Tuning a minibinder against a SUKH-3 domain protein

The starting design is a 63-residue minibinder that rests its first helix, the following loop and part of its second strand against a SUKH-3 domain-containing protein from a Clostridiaceae bacterium. All structures and binding effects described here are computed estimates, and none has been tested experimentally.

Target sequence: MNQNTINRLLYAGWHHNRKININSIKQKYNQIGLEMPNNVEQFLIEFGMIKIDAPDKKYYDVDFNPFKAIGDYFDSDYFRECLIEYGVNDMVYPIGEARQSNLIVLMTEQNVFYCFTDGCLVKVGDCIEDMLDCLVGECRKEEIILN

Starting binder: MIRTFEIPDDLAKTVMGVYFDTPEFVSVRLRGLKKEGGRAYIEVDESDAPAMEEIIRRAEAQQ

A model of the two together, with the target as the first chain:
Amino acid sequence: MNQNTINRLLYAGWHHNRKININSIKQKYNQIGLEMPNNVEQFLIEFGMIKIDAPDKKYYDVDFNPFKAIGDYFDSDYFRECLIEYGVNDMVYPIGEARQSNLIVLMTEQNVFYCFTDGCLVKVGDCIEDMLDCLVGECRKEEIILN
Amino acid sequence: MIRTFEIPDDLAKTVMGVYFDTPEFVSVRLRGLKKEGGRAYIEVDESDAPAMEEIIRRAEAQQ
């Protein structure tokens, strides 16, 4: 990871070997019909509920809050149907929001990370470190996917 | 009120890249993007139209 990525994570409360209790997040997933995969679980144990602020608009904000990403109306079938049109056939799991809640942050069982808004899918990493360098460090190029 | 911008199909990825990469546009809400007939159509709220105009101008400059 880039040093700026690490610095921003540290300021937001991340540290090496961070572990949080994610039982309430698992319960929320179950309420909406999702079974949390092991890789999503391991991600949320370390990075869940971290909010990286961007108060002066120099950087983007990222909020790894699955409750916000899910909200009242997350529909996994809707996202699956939408993402198929973009060539993504994998199941996606809501892990947070980016850019003042404009983009939902999604993760697959294969450690692929996306941001999504209506009409645009953005691939932001093929591993946790690359995703963090893209969204938090802003030093790794995203891939814009249009259907 | 929705404002629609019609742009060349091959500019659309560059427009979205400027949008995604530029923190000053963080408040812009996309209401839709679709491609049809070699053109792309981007929908935003009217209040966001000036920002989308600037995004499009920057995207054109990168071409």

From the binder's helix, K13 touches target L146, M16 lies against C120 and I144, F20 meets a hydrophobic patch on the target's strands, and D21 pairs with K141. The binder's loop runs past target residues 57 to 60, R99, Q100 and N102, and its strand reaches G119 and L146. Edits always refer to the binder, and each candidate is built on, and compared with, the best design so far.

What happens with F20V/T22L/R29H? Predicted affinity decreases sharply, and the binder has no reliable placement. F20 originally packs against target L103, V122, V124 and E142, and valine probably reaches much less of that surface. The loop also gives up R29, which hydrogen-bonds to target N102, so there is more than one possible cause.

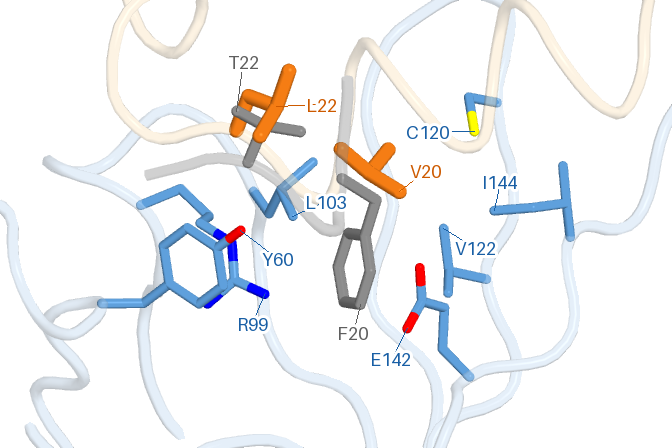
F20V and T22L near target Y60, R99, L103 and V122, with old side chains in gray, new ones in orange and target residues in blue. Here and below, any dashes link polar atoms that lie close in one sampled model; only those that persist from model to model count as bonds in the text.

How does D21K/V26A fare? It comes out behind in the prediction, with an uncertain binding position. D21 has mixed surroundings, forming a salt bridge with target K141 while sitting near the like charge of E142, and lysine reverses both relationships. Alanine trims a loop side chain that touches target K57, Y60, R99 and Q100. Neither effect can be separated out.

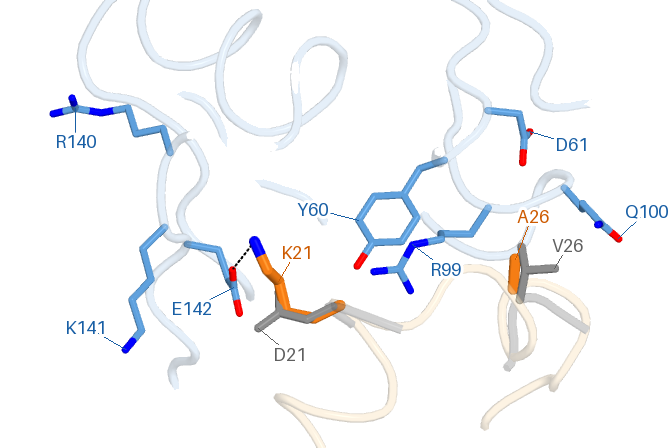
V26A and D21K beside target Y60, R99, Q100, K141 and E142.

What about Y19T/L30Y? The modelled interaction gets much weaker, and no clear arrangement emerges. Y19 bonds to target Y60 and R99 through its backbone, and the branched threonine may suit that helix position poorly. L30 only grazes target T117, but a tyrosine would need more room there.

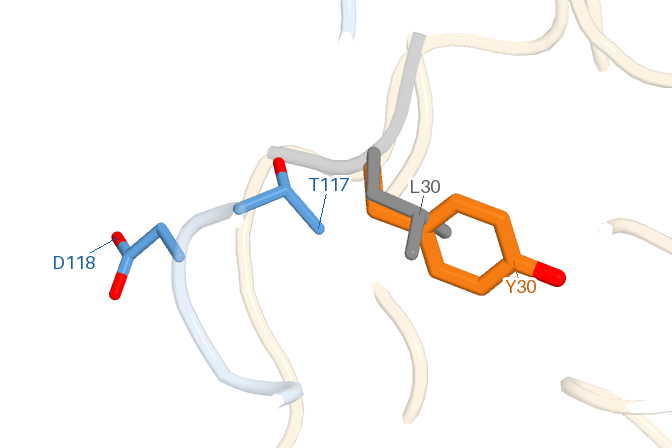
L30Y, overlaid on the earlier design's pose, near target T117 and D118.

Where does F20K/R29Q/L30S lead? It is expected to reduce affinity greatly, and its docking is unresolved. Lysine brings a charge to the patch around target L103 and V122, a likely penalty. In the loop, glutamine shortens the side chain that bonds to target N102, and serine makes position 30 small and polar.

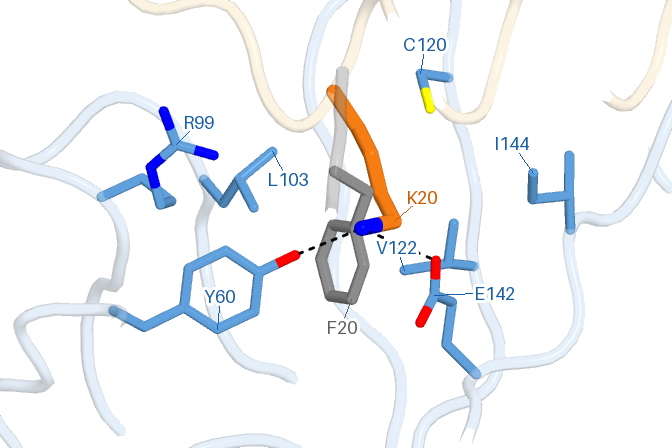
F20K among target R99, L103, V122 and I144.

What does D21F/L30V/K35E do? Predicted affinity is far lower, with no dependable model of the complex. Phenylalanine can pair with neither target K141 nor E142, which may make it a poor fit beside them. The candidate also shortens L30 and reverses the charge of K35, a strand residue resting on target L146.

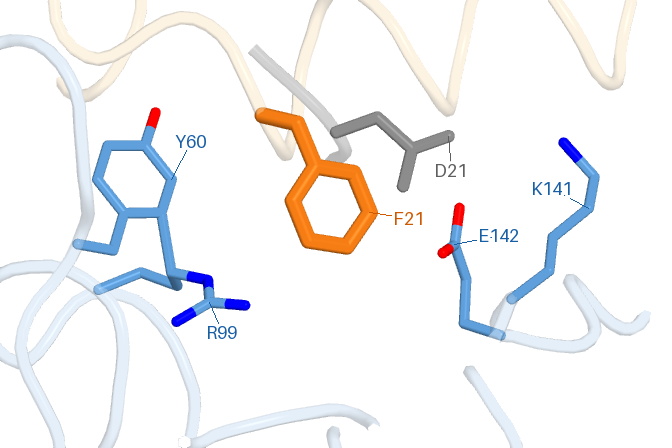
D21F near target Y60, R99, K141 and E142.

How about K13F/L33F? The modelled interaction weakens greatly, and the binder's position is left in doubt. K13 in the helix and L33 in the strand both touch target L146, with L33 also meeting G119. Two rigid rings might crowd this shared corner, even though leucine is a chemically compatible neighbour.

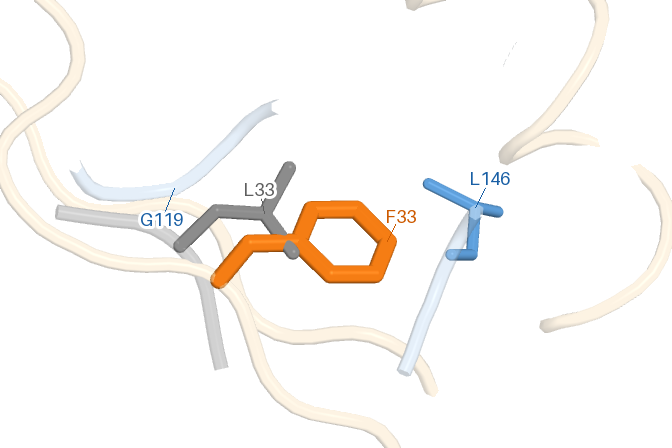
L33F beside target G119 and L146.

What comes of F20M/P23T/F25Y? This candidate falls far behind in the prediction and lacks a convincing pose. Methionine is hydrophobic but has no flat face to offer target L103 and V122. Threonine may loosen the loop where P23 packs on target K58, Y59 and Y60, while F25Y adds a hydroxyl to a residue whose backbone bonds to R99.

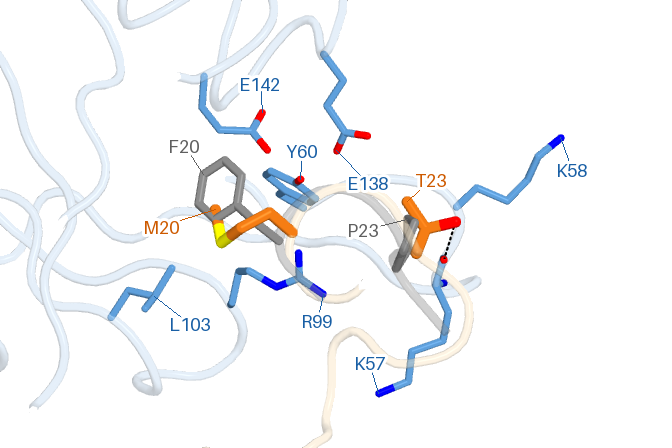
F20M and P23T with target K57, K58, Y60, R99 and L103.

What is the effect of K13Q/M16F? Predicted affinity decreases, and the placement is too uncertain to show new contacts. Glutamine removes the charge beside target L146. The flexible M16 fits against target C120 and I144, where a broad ring may be harder to accommodate.

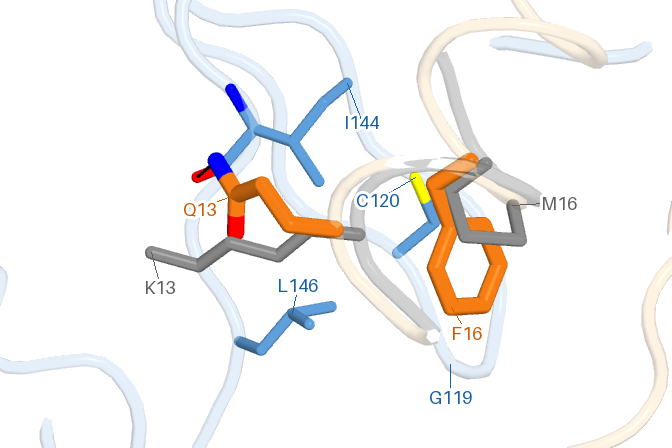
M16F and K13Q near target C120, I144 and L146.

How does K13E/Y19N/R31L compare? Its predicted affinity is much lower, without a trustworthy pose. Asparagine is a poor helix former and could unsettle the backbone at position 19, which bonds to target Y60 and R99. The other edits reverse a charge beside target L146 and remove one that only brushes D118, and their shares are unknown.

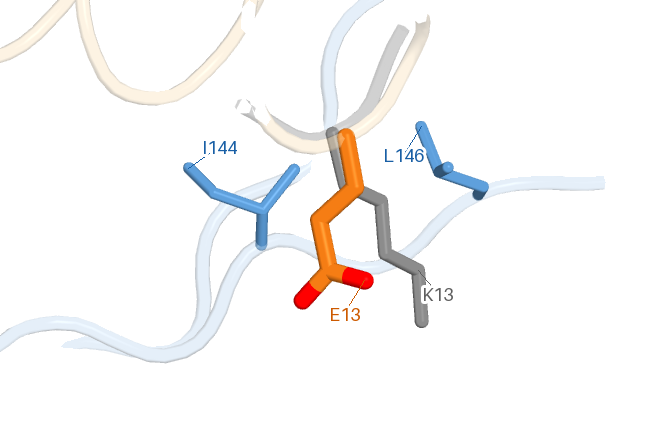
K13E next to target I144 and L146.

What follows from F20W/L30M? The pair is expected to reduce affinity substantially, and the model cannot place it with confidence. Tryptophan keeps position 20 aromatic, but its double ring may be too large for the space by target L103 and V122. L30M alters a marginal contact with target T117, making it the less obvious suspect.

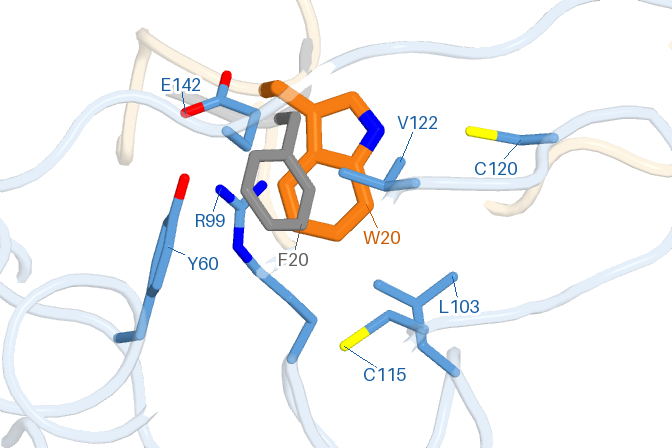
F20W among target R99, L103, C115, V122 and E142.

What happens with Y19F/R29Y/G32D? Predicted affinity stays about the same, so these edits are not kept. F19 retains the backbone bond to target R99 and packs against it, but loses the bond to Y60. Y29 still touches target N102 without hydrogen-bonding to it, and D32 scarcely meets D118. Binder V26 loses its backbone bond to N102, while L30 gains one and packs on T117, and L33 gains one to D118. The gains and losses may simply cancel.

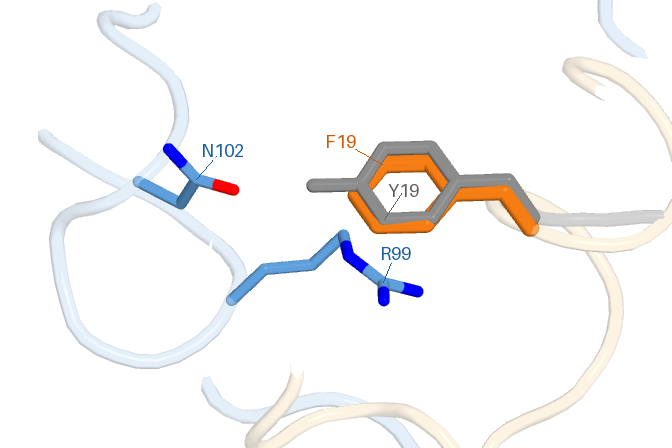
Y19F with target R99 and N102.

How does M16L/D21R/V26A do? Predicted affinity increases greatly, making this the best design so far. L16 keeps the contacts with target C120 and I144. R21 trades the salt bridge to target K141 for one to E142, packs against that glutamate and bonds to Y60 through its backbone. A26 gives up target K57 and Y60 but still packs on R99 and Q100 and bonds to N102.

Elsewhere, binder K13, Y19 and L30 gain packing on target I144, C120 and T117 respectively, while R29 lets go of N102 and L33 of L146. Turning a repulsion with E142 into an attraction is a plausible benefit. However, D21K/V26A also made position 21 positive and fell behind, so arginine's particular reach, the leucine at 16, or both may matter.

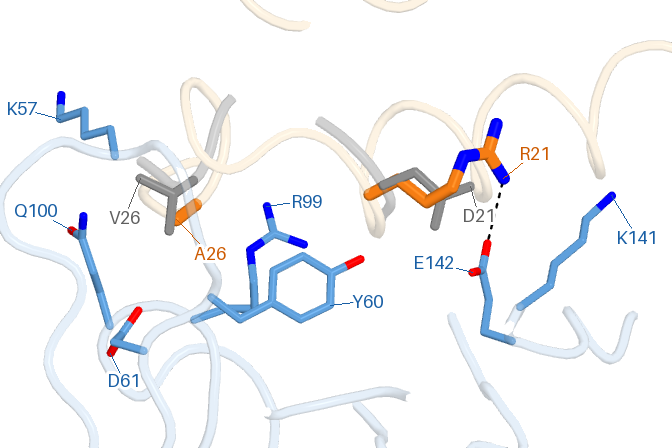
V26A and D21R near target Y60, R99, Q100, K141 and E142.

On this new background, what does F20Y/F25H/R31Y bring? The modelled interaction gets far weaker, with no settled pose. F20 now also touches target C115 and L135, and a tyrosine hydroxyl could lack a partner in such nonpolar surroundings. F25 and R31 make only glancing contact with target R99 and D118, though editing them could affect the binder's own shape.

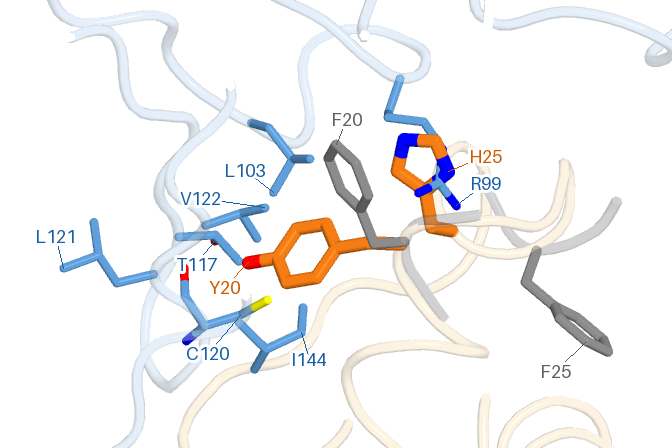
F20Y and F25H, overlaid on the earlier design's pose, near target R99, L103 and V122.

What about F20E/A26T/L30F? Predicted affinity drops steeply, and the binding arrangement is unclear. Glutamate would face the hydrophobic patch and the like-charged target E142, both probably unfavourable. Threonine adds bulk against target R99 and Q100, and phenylalanine does the same where L30 packs on T117 and C120.

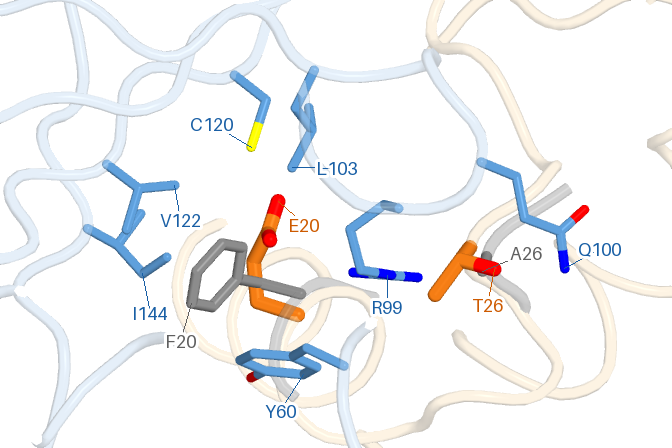
F20E and A26T, overlaid on the earlier design's pose, near target R99, Q100, L103 and V122.

Where does K13E/Y19F land? It comes out ahead in the prediction and becomes the best design so far. E13 packs on target I144 and L146 just as lysine does. F19 loses the backbone bond to target R99 but adds T117 to its contact with C120, suggesting that a ring without a hydroxyl sits well here. Binder R29 also regains N102 and bonds to the backbone of target Q100. Both edits appeared in earlier candidates that brought no gain, and neither is tested alone.

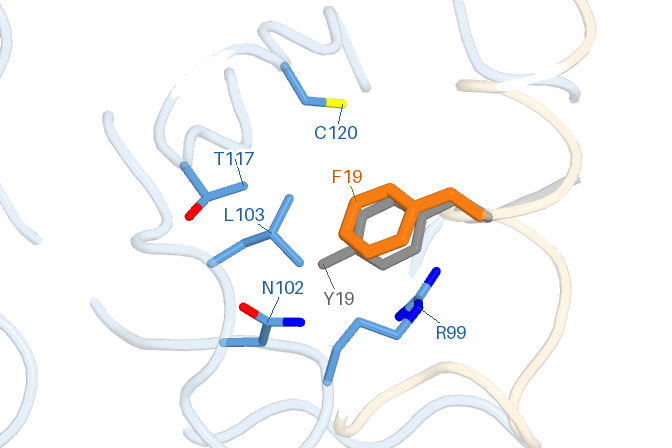
Y19F among target R99, N102, L103, T117 and C120.

How does G17W/F19H perform? It is expected to reduce affinity severely, and no pose stands out as credible. G17 lies on the helix just within reach of target E142 and I144, so tryptophan may wedge the surfaces apart. Histidine also puts a more polar ring where F19 packs on target T117 and C120.

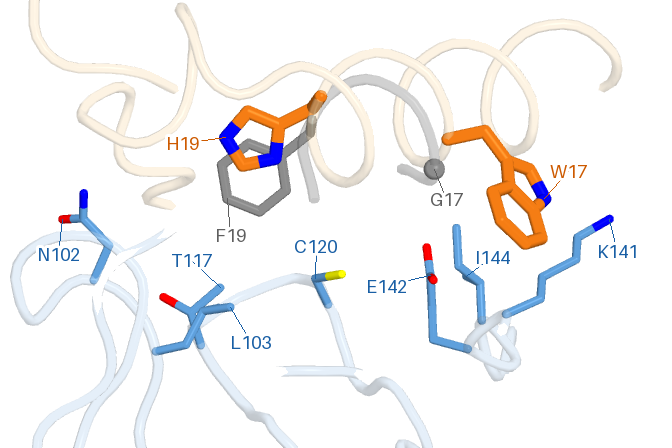
F19H and G17W near target T117, C120, E142 and I144.

What does P23A/L30I/L33M change? Predicted affinity is essentially unchanged, and the edits are left behind. A23 touches target K57 in place of Y59 and Y60, I30 only skims T117, and M33 keeps the contact with G119. Binder F19 shifts from target T117 to L103. These positions appear to tolerate modest nonpolar replacements.

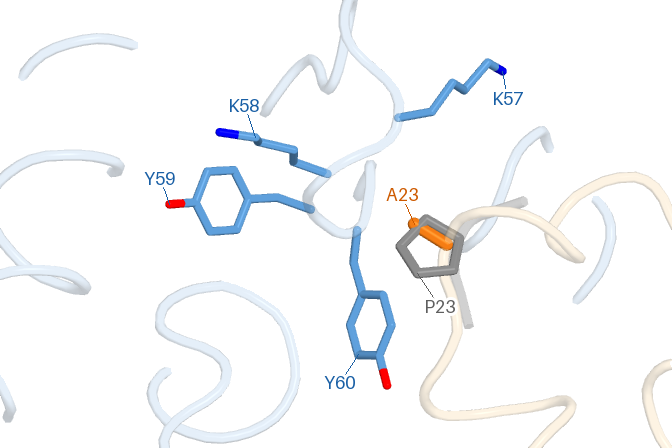
P23A beside target K57, K58, Y59 and Y60.

What results from E13K/F19L/F20L? The modelled interaction gets weaker. K13 keeps the same neighbours, and L19 leaves target T117 and C120 for R99. L20 packs only on target R99 and I144, losing L103, C115, V122, V124 and E142, while binder R21 and P23 lose their links to Y60. Leucine seems too small to fill the site of F20, though the accompanying edits may contribute.

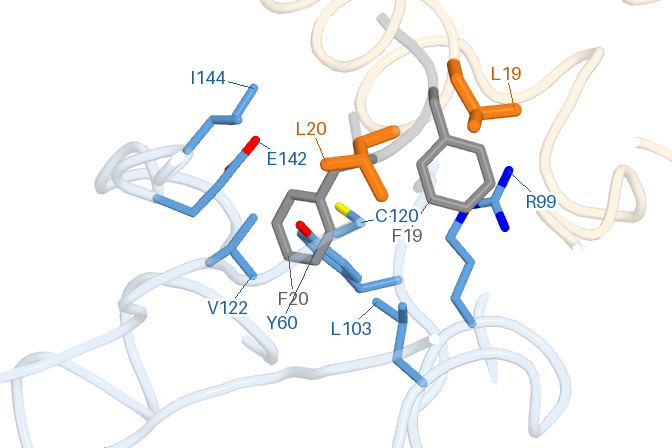
F20L and F19L among target R99, L103, C120, V122 and I144.

How does R21M/G32H turn out? Predicted affinity is far lower. M21 preserves the backbone bond to target Y60 and the packing on E142, but cannot form the salt bridge, which suggests that the charge matters. H32 makes little contact with target D118, yet binder L30 loses its packing on T117, so replacing the glycine may also carry a cost.

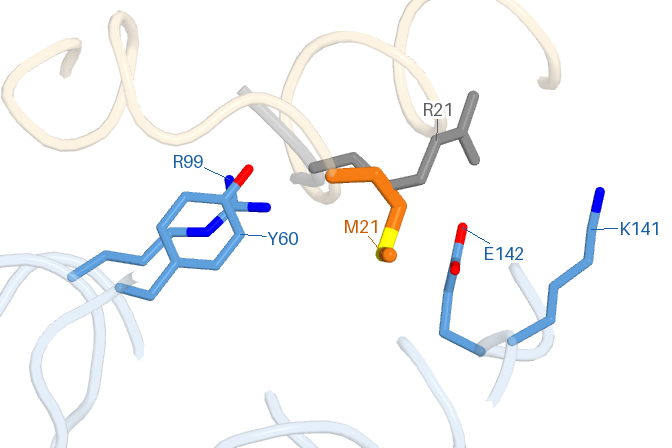
R21M near target Y60, R99, K141 and E142.

The best design overall carries K13E/M16L/Y19F/D21R/V26A. Its interface is modelled with confidence, and its predicted affinity is much higher than that of the start.

Final binder: MIRTFEIPDDLAETVLGVFFRTPEFASVRLRGLKKEGGRAYIEVDESDAPAMEEIIRRAEAQQ

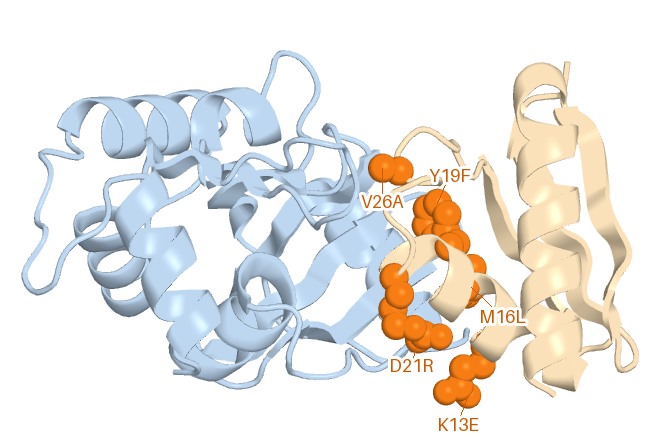
The whole final complex, with the target in pale blue, the binder in pale orange and side chains that differ from the start as orange spheres.

For this target, the predictions favor a binder built around phenylalanine at position 20, packed against target L103, C115, V122 and V124. Every candidate replacing it falls behind, although each carries other edits too. Around it, they favor leucine at 16 against target C120 and I144, phenylalanine at 19 against T117 and C120, and arginine at 21 paired with E142. Position 13 packs on target I144 and L146 with either charge, with glutamate in the best design.

In the binder's loop, the favored arrangement has a small residue at 26 against target R99 and Q100, backbone bonds from 26 and 28 to N102, and R29 bonding to Q100 and N102. Positions 23, 30 and 33 seem to accept modest nonpolar changes. The predictions argue against polar or charged replacements at 19 and 20, an uncharged residue at 21, and bulky rings at 13, 16, 17, 30 and 33.